Scientist: Methionine recurs all over this site on the phage tail assembly chaperone from Clostridioides mangenotii. What does such a surface ask of an 82-residue minibinder?

The target sequence is: MAELIKESIEVVEEELKDEQKVTKDQCKNIVDFLLKFDAKQLKTPKGTHKMYCANLGAELELEIKGVDPEKLDNIKMNAMEMKKGDVKNIRMFDMKAETIIASCDVFTNATYQTNFEVYTPEDLLKKLLRPGEIDELYAAINKLMGFDTEDEEDKVKEVKN

The starting binder is: SSKKFMAELSAELMLFVAEKFGAKDSRKVKRNLQNFFDFAKDNYGKKYAKRFLKELKKKAKKNPDKYKNLIEAIDEKEKELQ

A model of the two together, with the target as the first chain:
Amino acid sequence: MAELIKESIEVVEEELKDEQKVTKDQCKNIVDFLLKFDAKQLKTPKGTHKMYCANLGAELELEIKGVDPEKLDNIKMNAMEMKKGDVKNIRMFDMKAETIIASCDVFTNATYQTNFEVYTPEDLLKKLLRPGEIDELYAAINKLMGFDTEDEEDKVKEVKN
Amino acid sequence: SSKKFMAELSAELMLFVAEKFGAKDSRKVKRNLQNFFDFAKDNYGKKYAKRFLKELKKKAKKNPDKYKNLIEAIDEKEKELQ
């Protein structure tokens, strides 16, 4: 009896894994969480991301954290060149780099910068990661912050059509 | 997958611009859509720019009353590309 109920709960949770499950479960969990959370211990989301770094020939395990929403907005605005509300140019690399630097303390570490003979977090990022690796890390940070990645949605659409 | 992610990011930035400068200003929306599309095409290619339009339209349709002018501009641009 208990094993069937547990298995049924696990199946339901897997079936509710689509985009709508997060809304229902998190609303319930958020209310209880906010009522129990000590405001003095408020922290940003944190995680780790494993990725192969070709320039080092090694797999790295990078600690990442959520970025403050106002800081993210400023990073987006700073990456866009605008004239009278018209976007003239988008510096996509700057936006990705600033987000990674804000999320991942590795690149702001002065000892690491000195060891790799660079002087800024951005230069360390460029030295350690290739463009595709920068994109992968940026995607992992967005996922940590709860932004959509839509690969599952595309597969579901094809099947149902 | 990297190309799909970049198209999604460009679409989120275009929505961000629409929010900041008013989704109801049809002329601004059309100019910025053209600028984002040209940026994507010139730097990453036409396939990327077309995917940008697809992702942008999907996001805009989540609030179609708010983004009516943007959706119309996207439909016009897609028609021009056929």
């Amino acid at each position: 009896m208990a094993e069937l109920i547990k298995e049924s709960i696990e199946v339901v949770e897997e079936e509710l894994k689509d985009e709508q499950k997060v809304t229902k479960d998190q609303c319930k969990n958020i209310v209880d969480f906010l009522l129990k959370f000590d405001a003095k211990q408020l922290k940003t989301p944190k995680g780790t991301h494993k990725m192969y770094c070709a320039n080092l020939g090694a797999e790295l395990e990078l600690e990442i954290k959520g970025v403050d929403p106002e800081k993210l907005d400023n990073i987006k605005m700073n990456a866009m060149e605008m004239k009278k509300g018209d976007v003239k140019n988008i510096r996509m690399f700057d936006m990705k780099a600033e987000t990674i630097i804000a999320s991942c303390d590795v690149f702001t570490n002065a000892t690491y910068q000195t060891n790799f003979e660079v002087y800024t977090p951005e230069d360390l990022l460029k030295k350690l990661l290739r463009p595709g690796e920068i994109d992968e890390l940026y995607a992992a940070i967005n996922k940590l912050m709860g932004f959509d990645t839509e690969d599952e949605e595309d597969k579901v659409k094809e099947v149902k059509n | 997958s990297s190309k799909k992610f970049m198209a999604e990011l460009s679409a989120e930035l275009m929505l961000f611009v629409a929010e900041k400068f008013g989704a109801k200003d049809s002329r601004k929306v059309k100019r910025n859509l053209q600028n984002f599309f040209d940026f994507a095409k010139d730097n990453y290619g036409k396939k990327y720019a077309k995917r940008f339009l697809k992702e942008l339209k999907k996001k805009a349709k989540k609030n179609p009353d708010k983004y009516k002018n943007l959706i119309e501009a996207i439909d016009e641009k897609e028609k021009e590309l056929q």

Colleague: The binder's first helix lies against those methionines, while its second meets the target's strand region around Val87. All structures and outcomes here are computed, with no experimental measurements behind them.

Scientist: What happens with Met6Asp, Ala18Val, Phe39Trp and Leu56Ala in the binder?

Colleague: The combination is predicted to be advantageous and becomes the best design so far. Asp6 trades packing against target Met92 for a salt bridge to Lys96, despite nearby Asp135. Trp39 retains target Ile90 and Met92 and adds a hydrogen bond to Asn89. Positions 18 and 56 make no steady target contact, and no substitution can be credited individually.

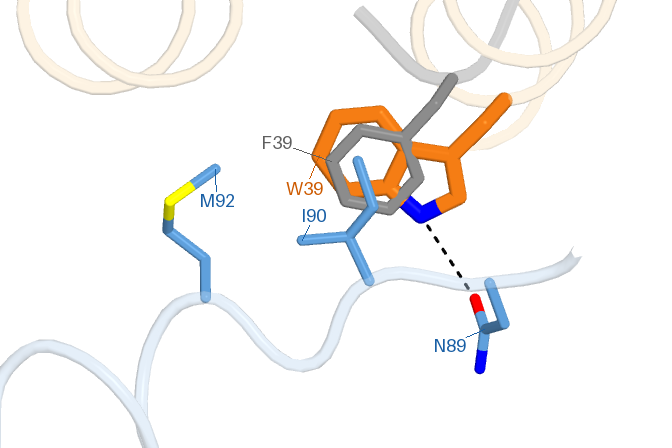
Phe39Trp beside target Asn89, Ile90 and Met92, with the old side chain gray, the new orange and the target blue. Dashes in these pictures mark polar contacts in a single prediction; the text counts only contacts that most of the models share.

Scientist: Building on that, what about Phe5Ala and Phe16Leu?

Colleague: They are computed to be favorable and carry forward. In the first helix, Ala5 gives up target Lys96, Asp135 and Tyr138, while Leu16 keeps Lys76 and Met77 but drops Asp73 and Met80. These losses don't explain the gain.

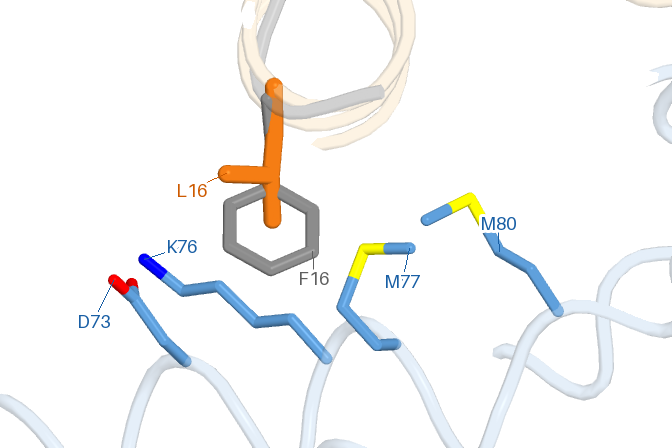
Phe16Leu with target Asp73, Lys76, Met77 and Met80.

Scientist: And Lys28Arg with Asn32Asp?

Colleague: This variant is predicted to weaken binding. Both second-helix positions lose hydrogen bonds to the target backbone, Lys28 at Lys84 and Asn32 at Gly85 and Val87. Aspartate lacks asparagine's donor group, which may contribute.

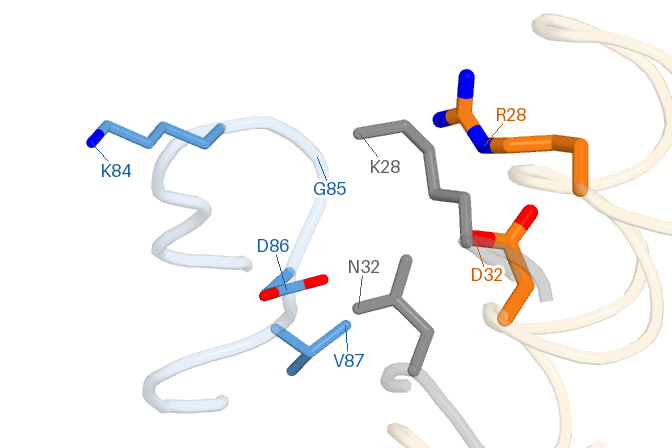
Asn32Asp and Lys28Arg near target Lys84 through Val87.

Scientist: How do Lys28Phe, Arg31Gln, Phe36Tyr and Arg51Lys fare?

Colleague: They are predicted to be very damaging, and the binder cannot be placed reliably. Previously, Arg31 paired with target Asp86 and Phe36 rested on Val87 and Ile90. Removing that charge or burying a hydroxyl could be costly.

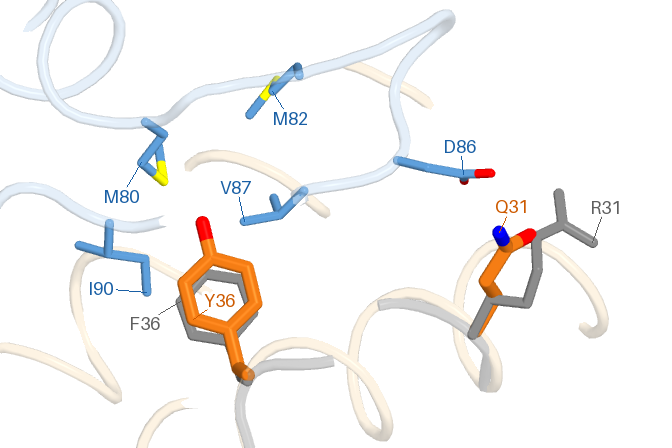
Phe36Tyr and Arg31Gln laid onto the earlier design's pose, near target Asp86, Val87 and Ile90.

Scientist: What about Lys4Asn, Leu16Tyr, Lys28Arg and Asn35Leu?

Colleague: That set is computed to be strongly unfavorable. Tyr16 gains a hydrogen bond to target Asp73, but Lys4's salt bridge to target Asp154 disappears, as do the bonds from Lys28 and Asn35 to the target backbone. The losses may outweigh the gain.

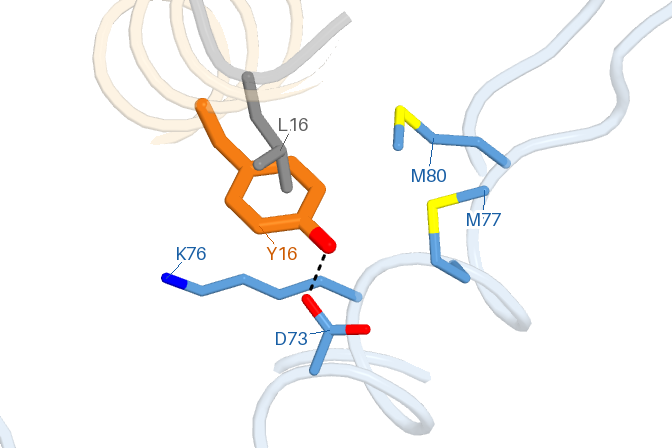
Leu16Tyr among target Asp73, Lys76, Met77 and Met80.

Scientist: And Leu9Ile with Val17Leu?

Colleague: The pair is predicted to strengthen binding and joins the best design so far. Ile9 keeps target Met92, Met95 and Tyr138. The longer Leu17 reaches target Met82 as well as Met80 and Val87, and binder Phe36 now meets Met80 too, suggesting a snugger hydrophobic fit.

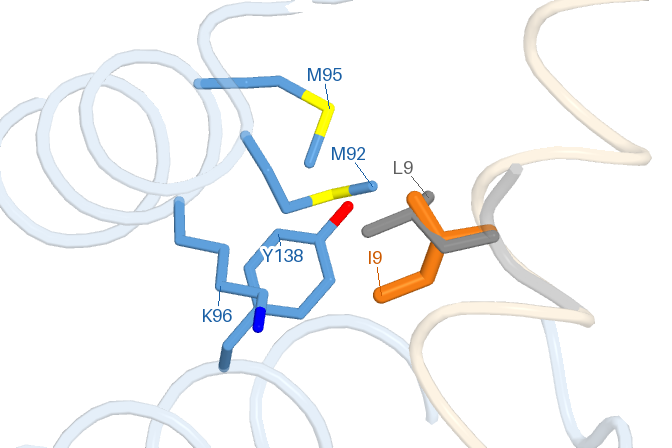
Leu9Ile with target Met92, Met95 and Tyr138.

Scientist: What do Leu17Tyr and Phe36Glu do?

Colleague: They are computed to be unfavorable. Tyr17 keeps its packing partners and bonds to target Gly85's backbone, but binder Asn32 loses that bond. Glu36 lets go of target Met80 and Val87, a greasy patch that probably suits a carboxylate poorly.

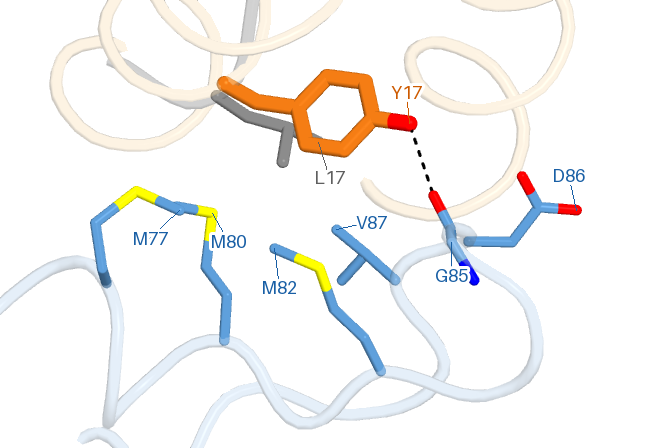
Leu17Tyr near target Met80, Met82, Gly85 and Val87.

Scientist: How about Lys4Glu and Phe21Gln?

Colleague: They are predicted to be tolerated, with no clear gain, and are not retained. Position 4 now has no steady partner with either charge. Gln21 exchanges packing on target Met82 for a hydrogen bond to Gly85's backbone, perhaps an even trade.

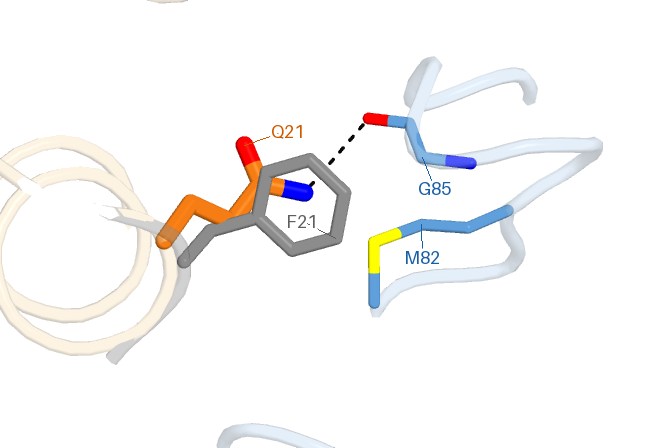
Phe21Gln beside target Met82 and Gly85.

Scientist: And Lys4Glu, Asp6Met, Phe21His and Trp39Phe?

Colleague: Binding is predicted to weaken sharply. Met6 cannot form the salt bridge to target Lys96, His21 leaves target Met82, and Phe39 lacks the ring NH to bond with target Asn89. This variant doesn't separate their effects.

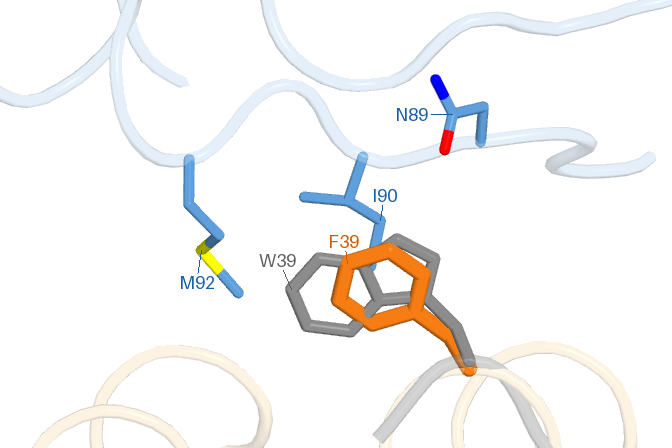
Trp39Phe with target Asn89, Ile90 and Met92.

Scientist: What comes of Ser10Val with Glu12Asp?

Colleague: These first-helix substitutions are predicted to be highly damaging. The shorter Asp12 loses the salt bridge to target Lys76, and Val10 presses on target Met92, which serine only grazed. Binder Trp39 loses Met92 and Asn32 loses its backbone bonds, suggesting a shifted fit.

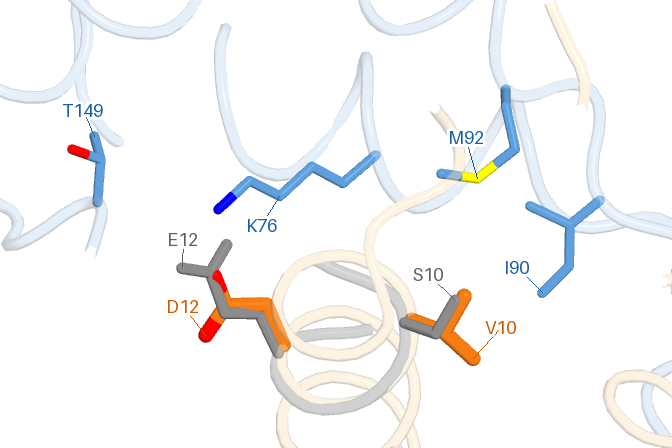
Ser10Val and Glu12Asp near target Lys76, Ile90 and Met92.

Scientist: And Ser10Val with Glu55Asp?

Colleague: This is computed to be unfavorable. Position 55, in the third helix, has no steady target contact. Val10 now meets target Ile90, and binder Asn32 again loses its backbone bonds, so extra bulk at position 10 may unsettle the second helix's contacts.

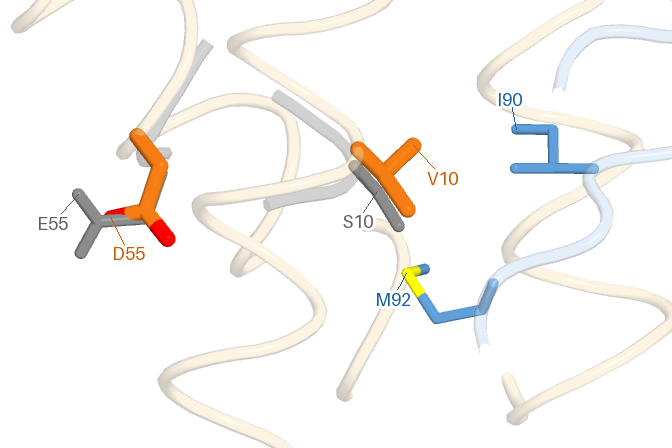
Ser10Val and Glu55Asp, shown with target Ile90 and Met92.

Scientist: What about Lys28Arg and Trp39Phe?

Colleague: Together they are predicted to weaken binding. Either side chain at position 28 merely brushes target Gly85, while Phe39 keeps target Ile90 but loses Asn89 and Met92. The visible loss is at position 39, though that doesn't establish the cause.

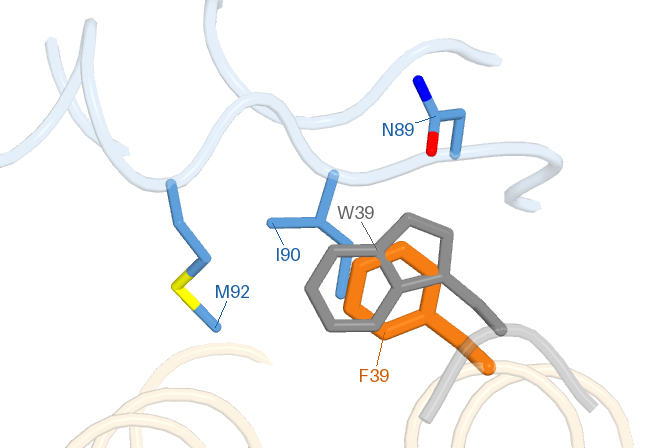
Trp39Phe alongside target Asn89, Ile90 and Met92.

Scientist: How does Leu17Val with Trp39Phe compare?

Colleague: It is computed to be markedly unfavorable. Phe39 loses the same partners, Val17 falls short of target Met82, and binder Phe36 loses target Met80. Shrinking both side chains plausibly leaves the interface underpacked.

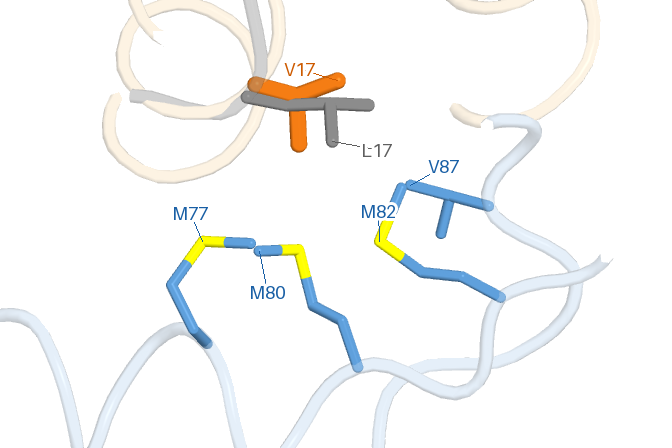
Leu17Val among target Met77, Met80, Met82 and Val87.

Scientist: And Asp6Met, Glu8Leu, Leu13Gln and Trp39Val?

Colleague: The variant is predicted to be severely damaging. Leu8 finds target Phe147 and Gln13 bonds to target Lys76's backbone, but that puts a polar amide against Met80 and Met95. Met6 forfeits the bridge to target Lys96, and Val39 reaches only target Ile90. The new contacts apparently cannot compensate.

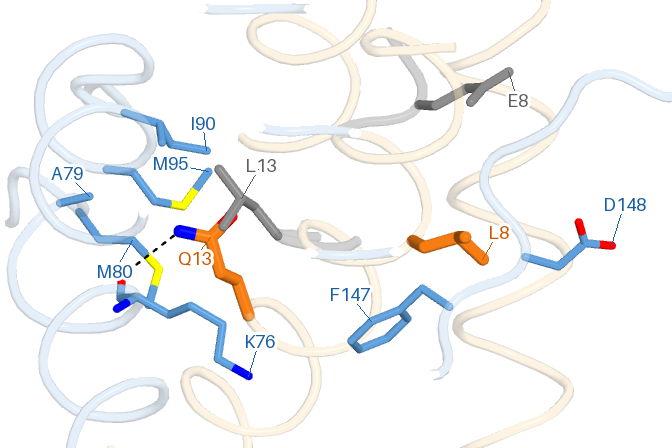
Leu13Gln and Glu8Leu with target Lys76, Met80, Met95 and Phe147.

Scientist: What happens with Asn32His, Asn35Tyr, Phe36Trp and Tyr44Val?

Colleague: They are computed to be very unfavorable, and no dependable arrangement of the complex emerges. Both asparagines bonded to the target backbone, Phe36 sat against target Val87, and Tyr44 only skimmed target Met92. Larger rings may crowd this face of the second helix.

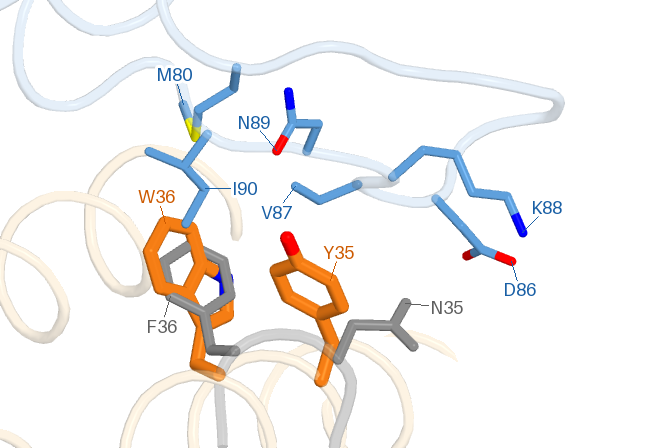
Phe36Trp and Asn35Tyr with target Met80, Asp86, Val87 and Ile90.

Scientist: And Leu13Trp with Phe36Trp?

Colleague: The pair is predicted to weaken binding greatly, again leaving the binder's placement uncertain. Leu13 fitted against target Lys76 and Met95, and Phe36 against target Met80, Val87 and Ile90. There may be too little room for tryptophan at one or both positions.

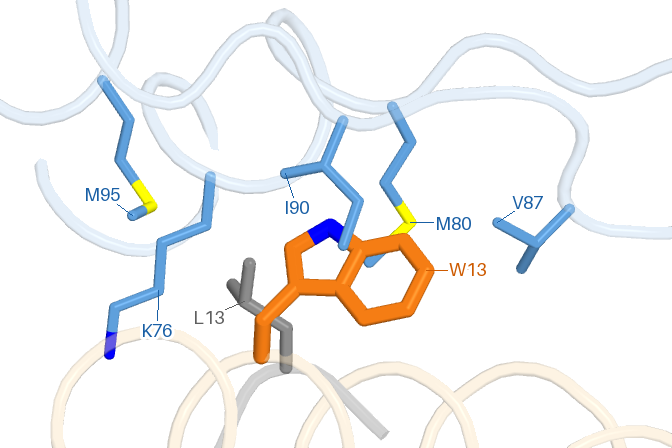
Leu13Trp with target Lys76, Met80 and Met95.

Scientist: What about Lys4Glu and Trp39Phe?

Colleague: This variant is predicted to be tolerated, about level with the best design so far, which stays. Glu4 has no steady partner, and Phe39 again loses target Asn89 and Met92. Tryptophan therefore seems dispensable here, and the earlier setbacks with Trp39Phe may owe much to its companion substitutions.

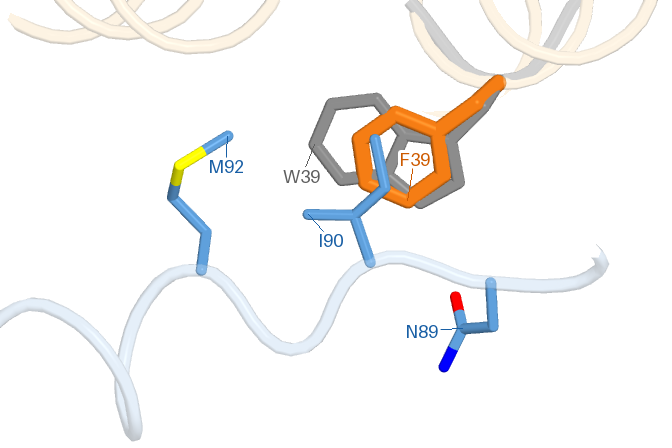
Trp39Phe near target Asn89, Ile90 and Met92.

Scientist: Which design is best overall?

Colleague: The one carrying Phe5Ala, Met6Asp, Leu9Ile, Phe16Leu, Val17Leu, Ala18Val, Phe39Trp and Leu56Ala. It is computed to be far more favorable than the start, with a confidently modelled interface.

Its sequence is: SSKKADAEISAELMLLLVEKFGAKDSRKVKRNLQNFFDWAKDNYGKKYAKRFLKEAKKKAKKNPDKYKNLIEAIDEKEKELQ

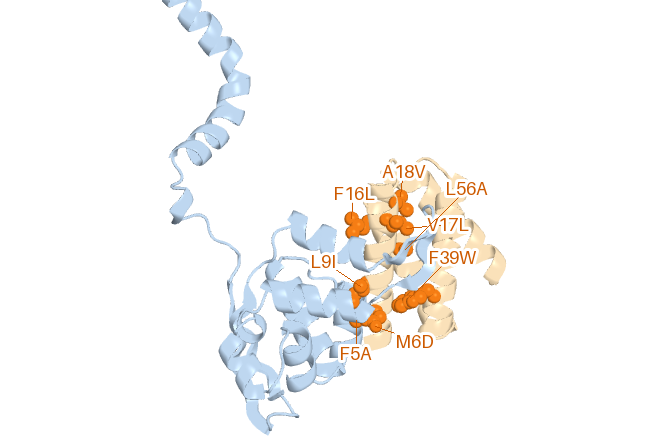
The final complex, with the target pale blue, the binder pale orange and side chains that differ from the start as orange spheres.

Scientist: So what does this target want from a binder?

Colleague: The predictions favor medium-sized aliphatic side chains at binder positions 9, 13, 16 and 17 against the target's methionines, with Phe36 covering target Met80, Val87 and Ile90. Position 39 suits an aromatic ring, and tryptophan reaches furthest.

Around that core, they favor Asn32 and Asn35 for bonding to the target backbone, and complementary charges: binder Asp6, Glu12, Lys20 and Arg31 opposite target Lys96, Lys76, Asp73 and Asp86, respectively. Binder positions 4 and 5 look forgiving, and 21 can accept glutamine.

They argue against valine at binder position 10, polar or oversized residues at 13 and 36, shortening 12 or 17, and replacing the backbone-binding asparagines. Because the substitutions come in groups, each of these preferences remains an inference.